# Nanobody mutations against AP complex subunit sigma

Target, AP complex subunit sigma: MAIKFFLMVNRQGQTRVAQYYTYTDVATRAADEAEIIRKCLARTEKQCSFIEYRTFKLVFRRYASLYFIIGCDEHENELAILEFIHMAVETLDQYFDGVSELDIMFNIEKAHFILDEMLSNGEIVETNKTRILAPVRVIDRSDKLSS

Starting nanobody, numbered sequentially along the chain: QVQLVESGGGLVQAGGSLRLSCAVSGRTVSRLSMGWFRQAPGKEREFVAGIKRIRGLIYVADSAKGRFTISRDNAKNSVYLQMDSLKPEDTALYYCAAREKPLSGSIADEDGFDYWGQGTQVTVSS

Computed backbone of the complex, before any changes:
């Protein structure tokens, strides 16, 4: 399984979370990200949530005020990636009690921590909400003690 | 049903402090997401600070960041807004708002709140 990146962007195309699992230099990455976001956000709800881009696929869905965009190997199962996006949204929704862009912006470290429990080096390693959230709840206790 | 009563407003000099209280009745405050909003004369109502019911996640508007603190006191069934380093531009009618169900949008979106207080006036003189 070769997920290349995971993006969360708002409806205006501003990136709120970006995790890359393959190396690209900063300037090339920024240009590609901007074009990827433009292509995904230009799609209507009736159009396919899959776009071929260069040597990989873009799989994306909108949930409320956020777009979730995954770049993956062209041999990956698009429907499995869509299901993963759904699971990620449900997990974030449970953690934030109704996830919105503002929740991600104010809690960026927690957002990354949750995604890291789900994805490791471009591989899906966990999709069960209870198992994903158990470690972050331990971190929440530590944060209360530290602050 | 759920009723919200703000108090603690008043006249204060710039640089001073005030603590607003929002007394909640008809529901346990821990079951509510709570927000403070304010409206200056001739302006639209704007978000100041909020606290989500789940784990008490706190959100503060940029204009109030570092100066205002929202808190929840379950024993007194109340939410507070501690306002420090007050400026004349903080002069407004301050409202407490509540919602019991998960917000369908951002906690900063006033349309997500079903219960509102009548407001308490804060006036900051130079």
């Amino acid at each position: 399984m070769a997920i290349k990146f995971f993006l969360m962007v708002n409806r205006q195309g501003q990136t709120r979370v970006a995790q890359y699992y393959t190396y690209t230099d900063v300037a090339t990455r920024a240009a590609d990200e901007a074009e990827i976001i433009r292509k995904c956000l230009a799609r209507t709800e009736k159009q396919c949530s899959f776009i071929e881009y260069r040597t990989f696929k873009l799989v994306f869905r909108r949930y409320a005020s956020l777009y979730f965009i995954i770049g993956c190997d062209e041999h990956e199962n698009e429907l499995a990636i869509l299901e993963f996006i759904h699971m990620a949204v449900e997990t974030l929704d449970q953690y934030f009690d109704g996830v919105s862009e503002l929740d991600i912006m104010f809690n960026i470290e927690k957002a990354h921590f949750i995604l890291d429990e789900m994805l490791s080096n471009g591989e899906i390693v966990e999709t069960n909400k209870t198992r994903i959230l158990a470690p972050v709840r331990v971190i929440d206790r530590s944060d209360k003690l530290s602050s | 049903q759920v009723q919200l009563v703000e108090s603690g407003g008043g006249l204060v000099q710039a640089g001073g402090s005030l603590r607003l209280s929002c007394a909640v009745s008809g529901r346990t405050v821990s079951r509510l997401s709570m927000g403070w909003f304010r409206q200056a004369p001739g302006k639209e109502r704007e978000f100041v600070a909020g606290i989500k019911r789940i784990r008490g996640l706190i959100y503060v508007a940029d204009s109030a960041k570092g100066r205002f603190t929202i808190s929840r006191d379950n024993a007194k069934n109340s939410v507070y807004l501690q306002m420090d380093s007050l400026k004349p531009e903080d002069t407004a009618l301050y409202y407490c708002a509540a919602r019991e169900k998960p917000l369908s949008g951002s906690i900063a979106d006033e349309d997500g709140f079903d219960y509102w207080g009548q407001g308490t006036q804060v006036t900051v003189s130079s």

All structures and binding effects described here come from computation, and none has been measured.

## Leu103Ser

What happens when the nanobody's Leu103, a CDR3 residue that only grazes target Asp97 and Gly98, becomes serine?

The mutation is predicted to stabilize the complex, and this design replaces the starting one as the baseline for comparison. Ser103 brushes the same loop residues plus Val99. These faint contacts do not explain the gain, though a polar side chain may suit a largely exposed spot better than leucine.

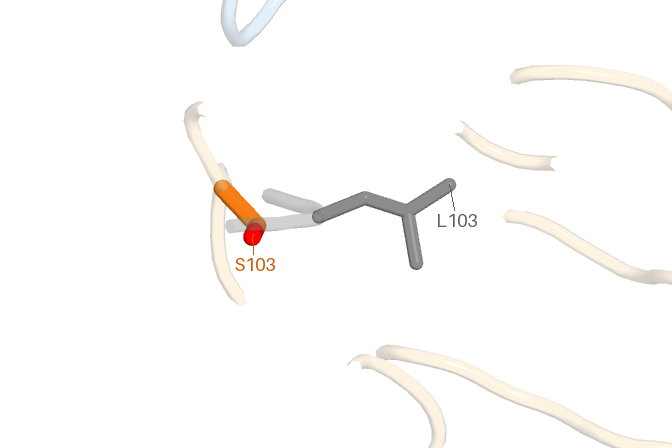
Leu103Ser is shown with the old side chain gray and the new one orange; target residues, blue in the close-ups, are too distant to be drawn here. The close-ups each come from a single predicted structure, whose polar contacts are dashed; the text counts only contacts that most of the models share.

## Ile54Lys and Leu57Phe

In the nanobody's CDR2, Ile54 rests against target Asp97 and Leu57 against target Phe96. How do lysine at 54 and phenylalanine at 57 compare?

Predicted stability is essentially unchanged, so the baseline stays. Lys54 finds no lasting partner, despite the acidic residue nearby. Phe57 keeps the Phe96 contact and also reaches target Tyr95 and Asn107. The two changes could be offsetting each other, or each could matter little.

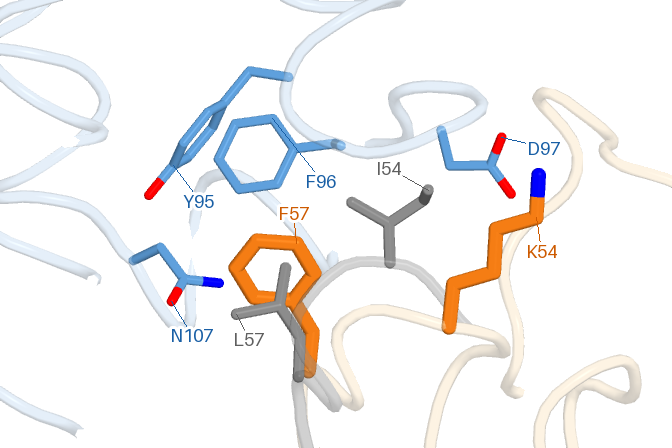
Ile54Lys and Leu57Phe are shown with target Tyr95, Phe96, Asp97 and Asn107.

## Ser104Thr

Ser104 in CDR3 lightly touches target Tyr63, Ala64 and the Gly98 to Ser100 stretch. What does threonine's extra methyl group do here?

This design is expected to be a weaker binder and is set aside. Thr104 presses against Tyr63, but the other light contacts fall away. In this version of CDR3, the branched side chain may shift how the loop sits.

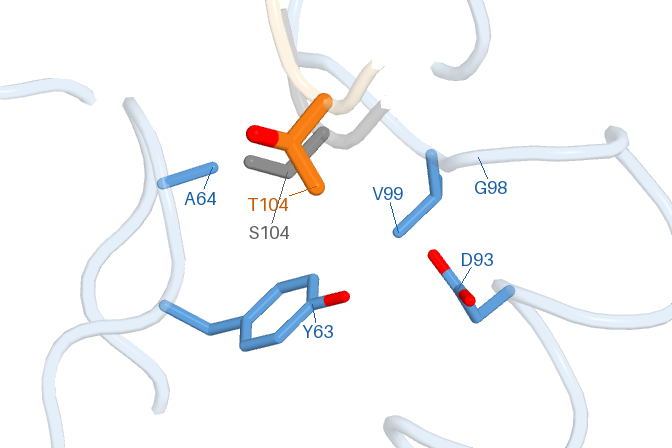
Ser104Thr is shown with target Tyr63, Ala64, Asp93, Gly98 and Val99.

## Leu57Phe

How does phenylalanine fare on its own in place of Leu57, the CDR2 residue lying against target Phe96?

It is predicted to leave the complex about as stable as before, and leucine stays. The ring again meets target Tyr95, Phe96 and Asn107, so wider contact brings no evident benefit. The similar result with Ile54Lys included suggests that the lysine had little effect either.

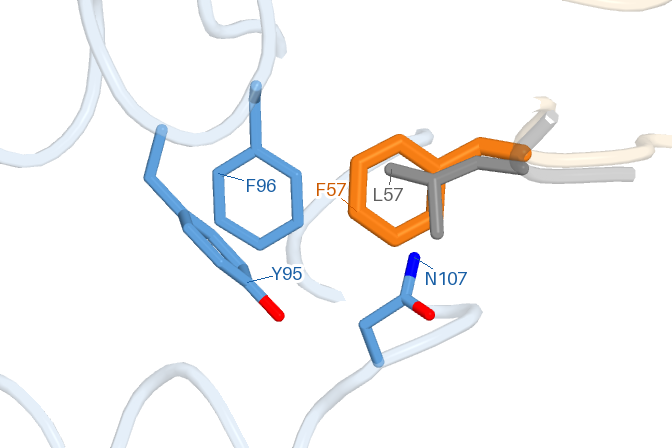
Leu57Phe is shown with target Tyr95, Phe96 and Asn107.

## Lys52Phe and Ser103Tyr

Lys52 in CDR2 hydrogen-bonds to the backbone of target Phe96 and Gly98 and forms a salt bridge with target Asp103. The nanobody's Ser103 skims target Asp97 to Val99. What if they become phenylalanine and tyrosine?

The pair is predicted to destabilize the complex severely, leaving no reliable binding arrangement, and is rejected. Phenylalanine can supply neither lysine's charge nor its hydrogen bonds. That is a likely cause, although the bulky tyrosine may contribute.

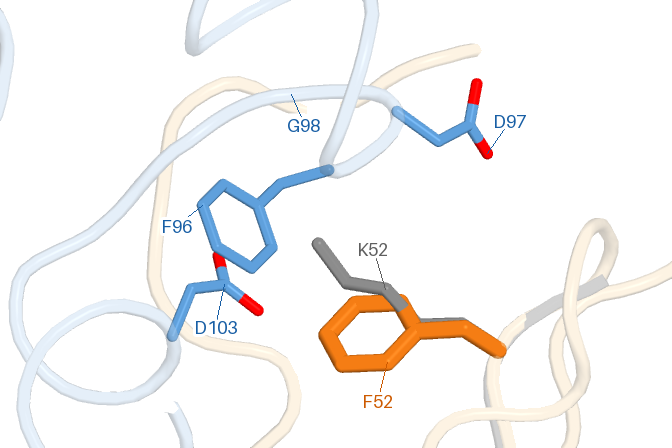
Lys52Phe, laid onto the baseline pose, is shown with target Phe96, Asp97, Gly98 and Asp103.

## Ser106Gly

Ser106 in CDR3 makes only glancing contact with target Ser100 and Leu102. What follows from changing it to glycine?

A much weaker binder is expected, with no dependable placement on the target, so serine remains. Such light contacts hardly account for the loss. Glycine allows more backbone conformations and may loosen a loop that needs to hold its shape.

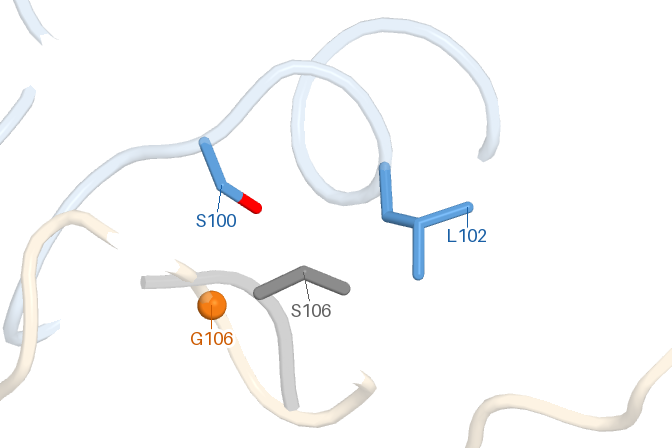
Ser106Gly is shown with target Ser100 and Leu102.

## Leu57Thr

What about threonine in place of Leu57, where CDR2 leans on the ring of target Phe96?

The mutation is predicted to destabilize the complex greatly and is dropped. No convincing bound structure emerges. Leucine and phenylalanine both serve here, which suggests that the position needs a sizeable hydrophobic side chain. Threonine is probably too short and polar to cover Phe96.

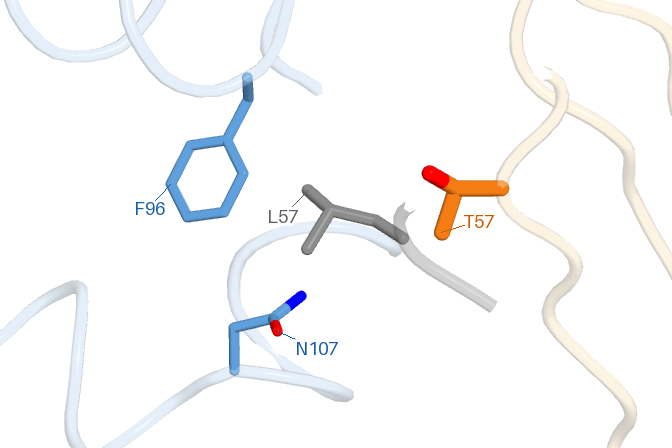
Leu57Thr is shown with target Phe96 and Asn107.

## Tyr59Arg and Gly105Asp

Tyr59 in CDR2 lies against target Leu102, Asp103 and Phe106 and hydrogen-bonds to Asp103, while Gly105 in CDR3 just brushes target Ser100. How do arginine at 59 and aspartate at 105 perform?

Together they are expected to make a far weaker binder, whose position on the target is uncertain, and neither is kept. Arginine could in principle pair with Asp103, but it is probably a poor substitute for a ring against this partly hydrophobic helix. The aspartate's share cannot be separated out.

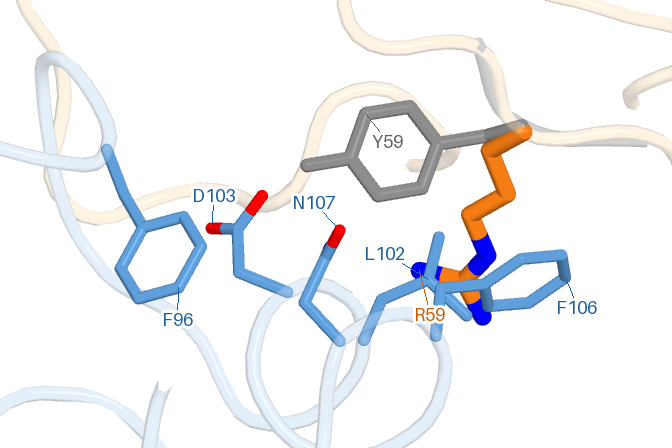
Tyr59Arg, laid onto the baseline pose, is shown with target Phe96, Leu102, Asp103, Phe106 and Asn107.

## Ser106Asp

How does the design respond when the nanobody's Ser106, loosely touching target Ser100 and Leu102, becomes aspartate?

Predicted binding stays about level, and the baseline holds. Asp106 hydrogen-bonds to target Ser100 and the Leu102 backbone and nestles against Leu102, while nanobody Ile54 gains contact with target Phe96. However, the new negative charge sits near target Glu101, and repulsion may cancel these additions.

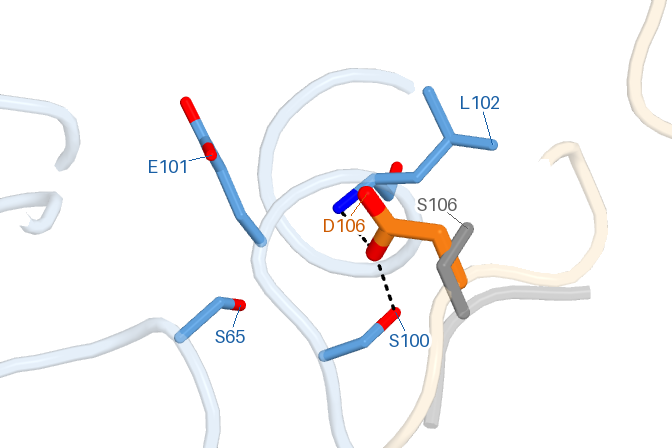
Ser106Asp is shown with target Ser65, Ser100, Glu101 and Leu102.

## Tyr59Ile and Ser103Phe

The nanobody's Tyr59 covers target Leu102, Asp103 and Phe106 and hydrogen-bonds to Asp103, while its Ser103 grazes the target's Asp97 loop. What results from isoleucine at 59 and phenylalanine at 103?

A large destabilization of the complex is predicted, with no trustworthy pose, so both are discarded. Isoleucine is hydrophobic but lacks tyrosine's reach and hydroxyl group. Phenylalanine also puts bulk back where removing leucine helped. Either could be responsible.

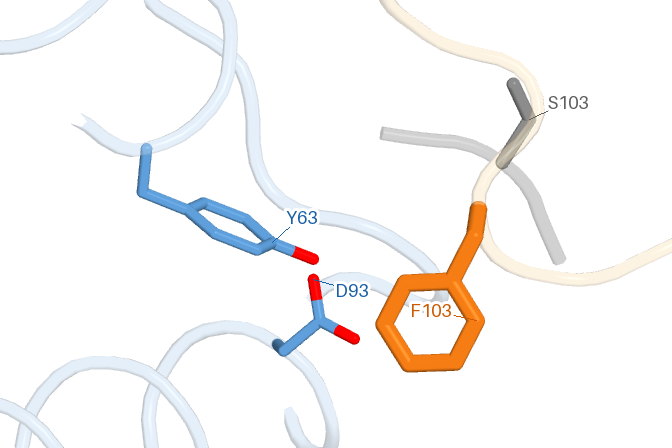
Ser103Phe, laid onto the baseline pose, is shown with target Tyr63 and Asp93.

## Pro102Arg and Gly112Phe

In CDR3, Pro102 sits against target Asp97, and Gly112 has no steady partner on the target. What do arginine at 102 and phenylalanine at 112 bring?

This design is expected to be a stronger binder and becomes the baseline. Arg102 forms salt bridges with target Asp93 and Asp97 and lies along Asp97 and Gly98, and nanobody Ser104 settles against Gly98 too. Matching this acidic patch with a positive charge is a plausible explanation. Phe112 still has no steady target contact, but an indirect effect on the loop cannot be excluded.

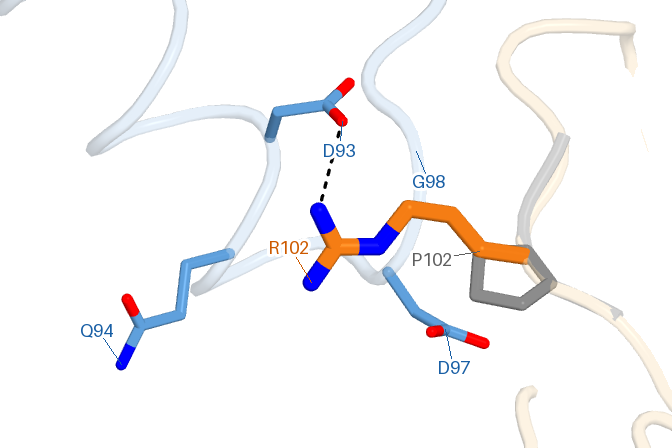
Pro102Arg is shown with target Asp93, Gln94, Asp97 and Gly98.

## Arg102Lys

The nanobody's Arg102 pairs with both Asp93 and Asp97 on the target. How does lysine compare?

It is expected to bind about equally well, and arginine is retained. Lys102 keeps the Asp93 salt bridge and still lies along Asp97 and Gly98, but loses the second bridge. A long, positive side chain that reaches Asp93 appears sufficient.

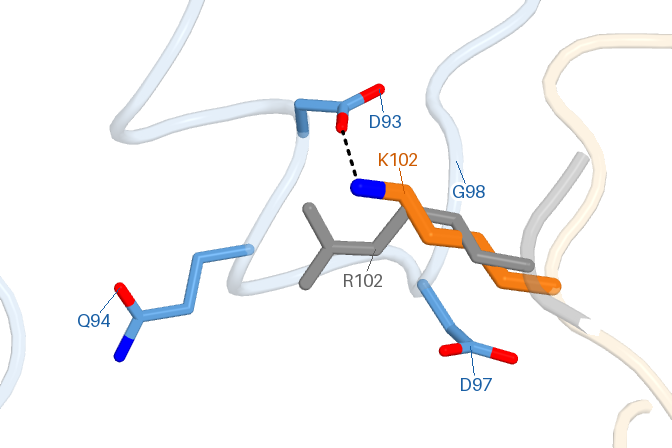
Arg102Lys is shown with target Asp93, Gln94, Asp97 and Gly98.

## Arg55Asp and Ala108Tyr

Arg55 in CDR2 rests on target Tyr95 and hydrogen-bonds to its backbone, while also touching the like-charged target Arg137. Ala108 in CDR3 grazes target Leu102. What if they become aspartate and tyrosine?

The combination is predicted to destabilize the complex sharply and is not adopted. No clear binding mode remains. Aspartate removes the like charge beside Arg137, but it cannot donate arginine's hydrogen bond and may be repelled by target Asp140. Tyr108 could also crowd Leu102, so the cause is unresolved.

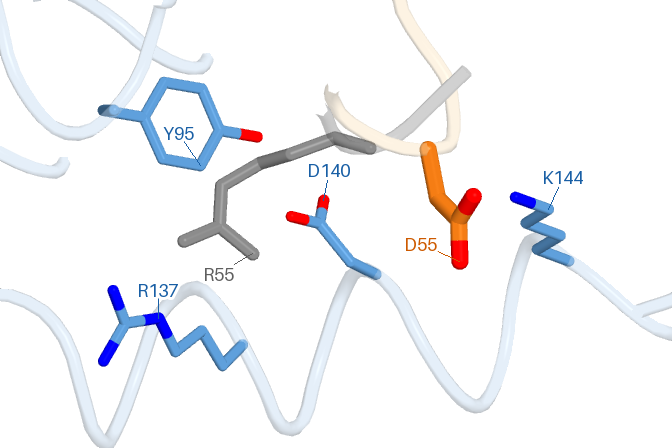
Arg55Asp, laid onto the baseline pose, is shown with target Tyr95, Arg137, Asp140 and Lys144.

## Arg102His and Ser103Arg

In CDR3, Arg102 bridges target Asp93 and Asp97, while Ser103 skims target Asp97 and Gly98. What is the effect of histidine at 102 with arginine at 103?

The expected result is a weaker binder, so the baseline stands. His102 hydrogen-bonds to Asp93 and the Gly98 backbone but makes no salt bridge, and Arg103 remains only in faint contact. Nanobody Arg53 and Ser104 lose their packing on Asp97 and Gly98, respectively, though Arg55 gains some on target Asp140. Histidine is mostly uncharged, and a charge one position along apparently does not compensate.

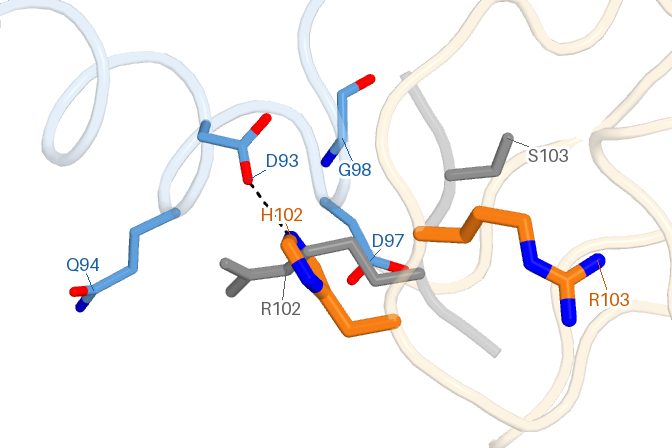
Arg102His and Ser103Arg are shown with target Asp93, Gln94, Asp97 and Gly98.

## Tyr59Ala and Ser103Gly

The nanobody's Tyr59 contacts target Leu102, Asp103 and Phe106, with hydrogen bonds to Asp103 and Asn107, and its Ser103 brushes target Asp97 and Gly98. What happens when they shrink to alanine and glycine?

The complex is predicted to be heavily destabilized, with no well-defined pose, and both mutations are left behind. Alanine gives up the ring and its hydrogen bonds, while glycine may loosen CDR3. The repeated losses without Tyr59 suggest it is an anchor, though each involved a second mutation.

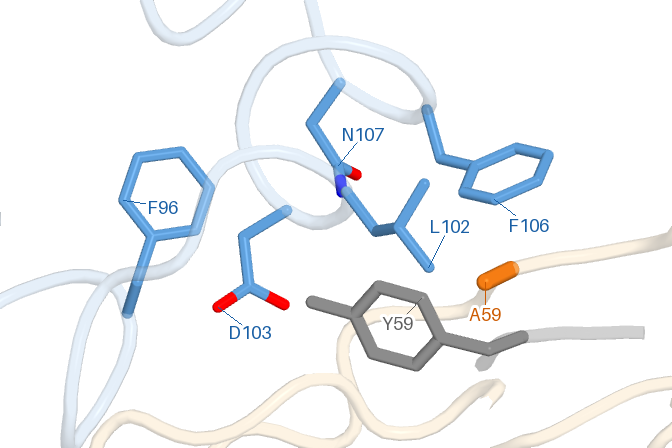
Tyr59Ala is shown with target Phe96, Leu102, Asp103, Phe106 and Asn107.

## Ser104Thr and Gly105Glu

In CDR3, Ser104 now lies against target Tyr63 and Gly98, and Gly105 just reaches target Ser100. How does threonine at 104 fare alongside glutamate at 105?

The pair is predicted to stabilize the complex and forms the new baseline. Thr104 fits against Tyr63, Ala64 and Gly98, and nanobody Arg102 gains a hydrogen bond to Tyr63. Glu105 still only grazes Ser100. Since threonine alone was unfavorable in an earlier background, the loop may sit differently with Glu105, Arg102 or Phe112 present. Neither new mutation can take sole credit.

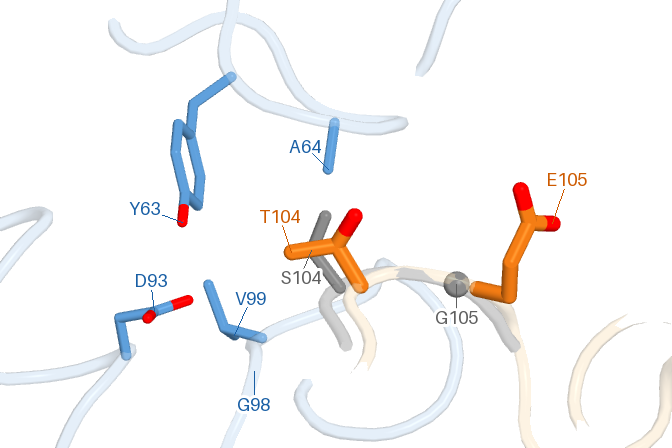
Ser104Thr and Gly105Glu are shown with target Tyr63, Ala64, Asp93, Gly98 and Val99.

## Ser106Glu and Ala108Leu

The CDR3 residues Ser106 and Ala108 both lightly touch target Leu102, and Ser106 also brushes target Ser100. What comes of glutamate at 106 and leucine at 108?

A far weaker binder is expected, and the baseline is unchanged. Both side chains press on Leu102, and Glu106 hydrogen-bonds to Ser100 and the backbone of Glu101 and Leu102. Its charge lies near Glu101, but so did that of the tolerated aspartate, so the contacts leave the large loss unexplained. Crowding, or repulsion from the nanobody's own Glu105, may contribute.

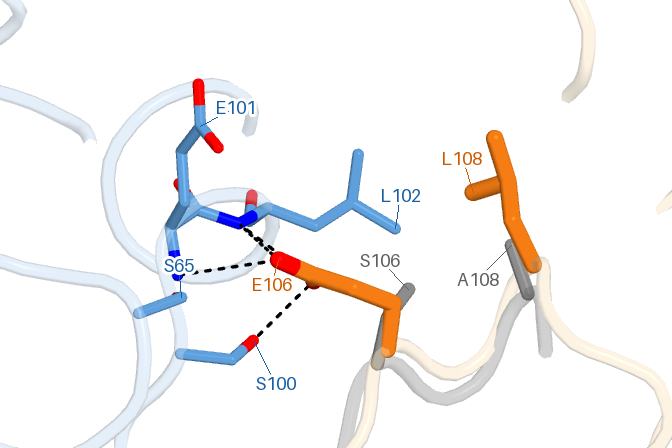
Ser106Glu and Ala108Leu are shown with target Ser65, Ser100, Glu101 and Leu102.

## The resulting nanobody

The best design carries Pro102Arg, Leu103Ser, Ser104Thr, Gly105Glu and Gly112Phe, all in CDR3. It has a confidently modelled interface and is expected to be a much stronger binder than the starting nanobody.

Its sequence is: QVQLVESGGGLVQAGGSLRLSCAVSGRTVSRLSMGWFRQAPGKEREFVAGIKRIRGLIYVADSAKGRFTISRDNAKNSVYLQMDSLKPEDTALYYCAAREKRSTESIADEDFFDYWGQGTQVTVSS

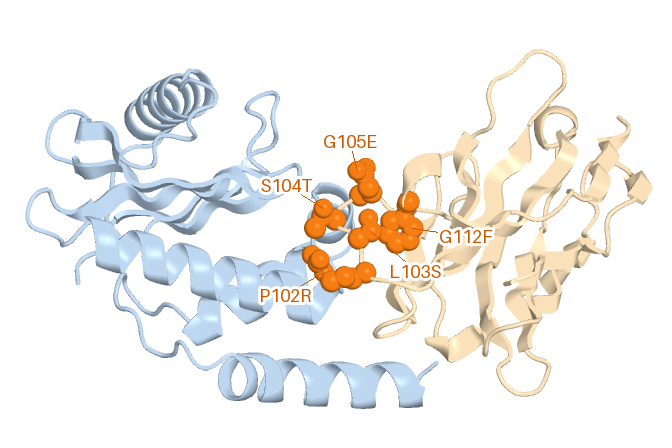
The whole final complex is shown with the target pale blue, the nanobody pale orange and the side chains that differ from the start as orange spheres.

## What does this target want from a binder?

The predictions favor keeping the CDR2 core. Lys52 and Tyr59 engage target Asp103, with the lysine also bonding to the Phe96 and Gly98 backbone and the tyrosine covering Leu102 and Phe106. Arg53 pairs with target Asp97, and Arg55 holds target Tyr95. Position 57 needs a sizeable hydrophobic residue, leucine or phenylalanine, against target Phe96, while position 54 appears more forgiving.

In CDR3, they favor arginine or lysine at 102 to reach target Asp93, with serine at 103. Thr104 suits the surface formed by target Tyr63, Ala64 and Gly98, but was favorable only in the later loop containing Glu105. Serine or aspartate serves at 106.

The clearest predicted liabilities are threonine at 57 and glycine at 106. Replacing Lys52, Arg55 or Tyr59, putting aromatic rings at 103 and enlarging Ala108 also look risky, although that evidence comes only from paired mutations.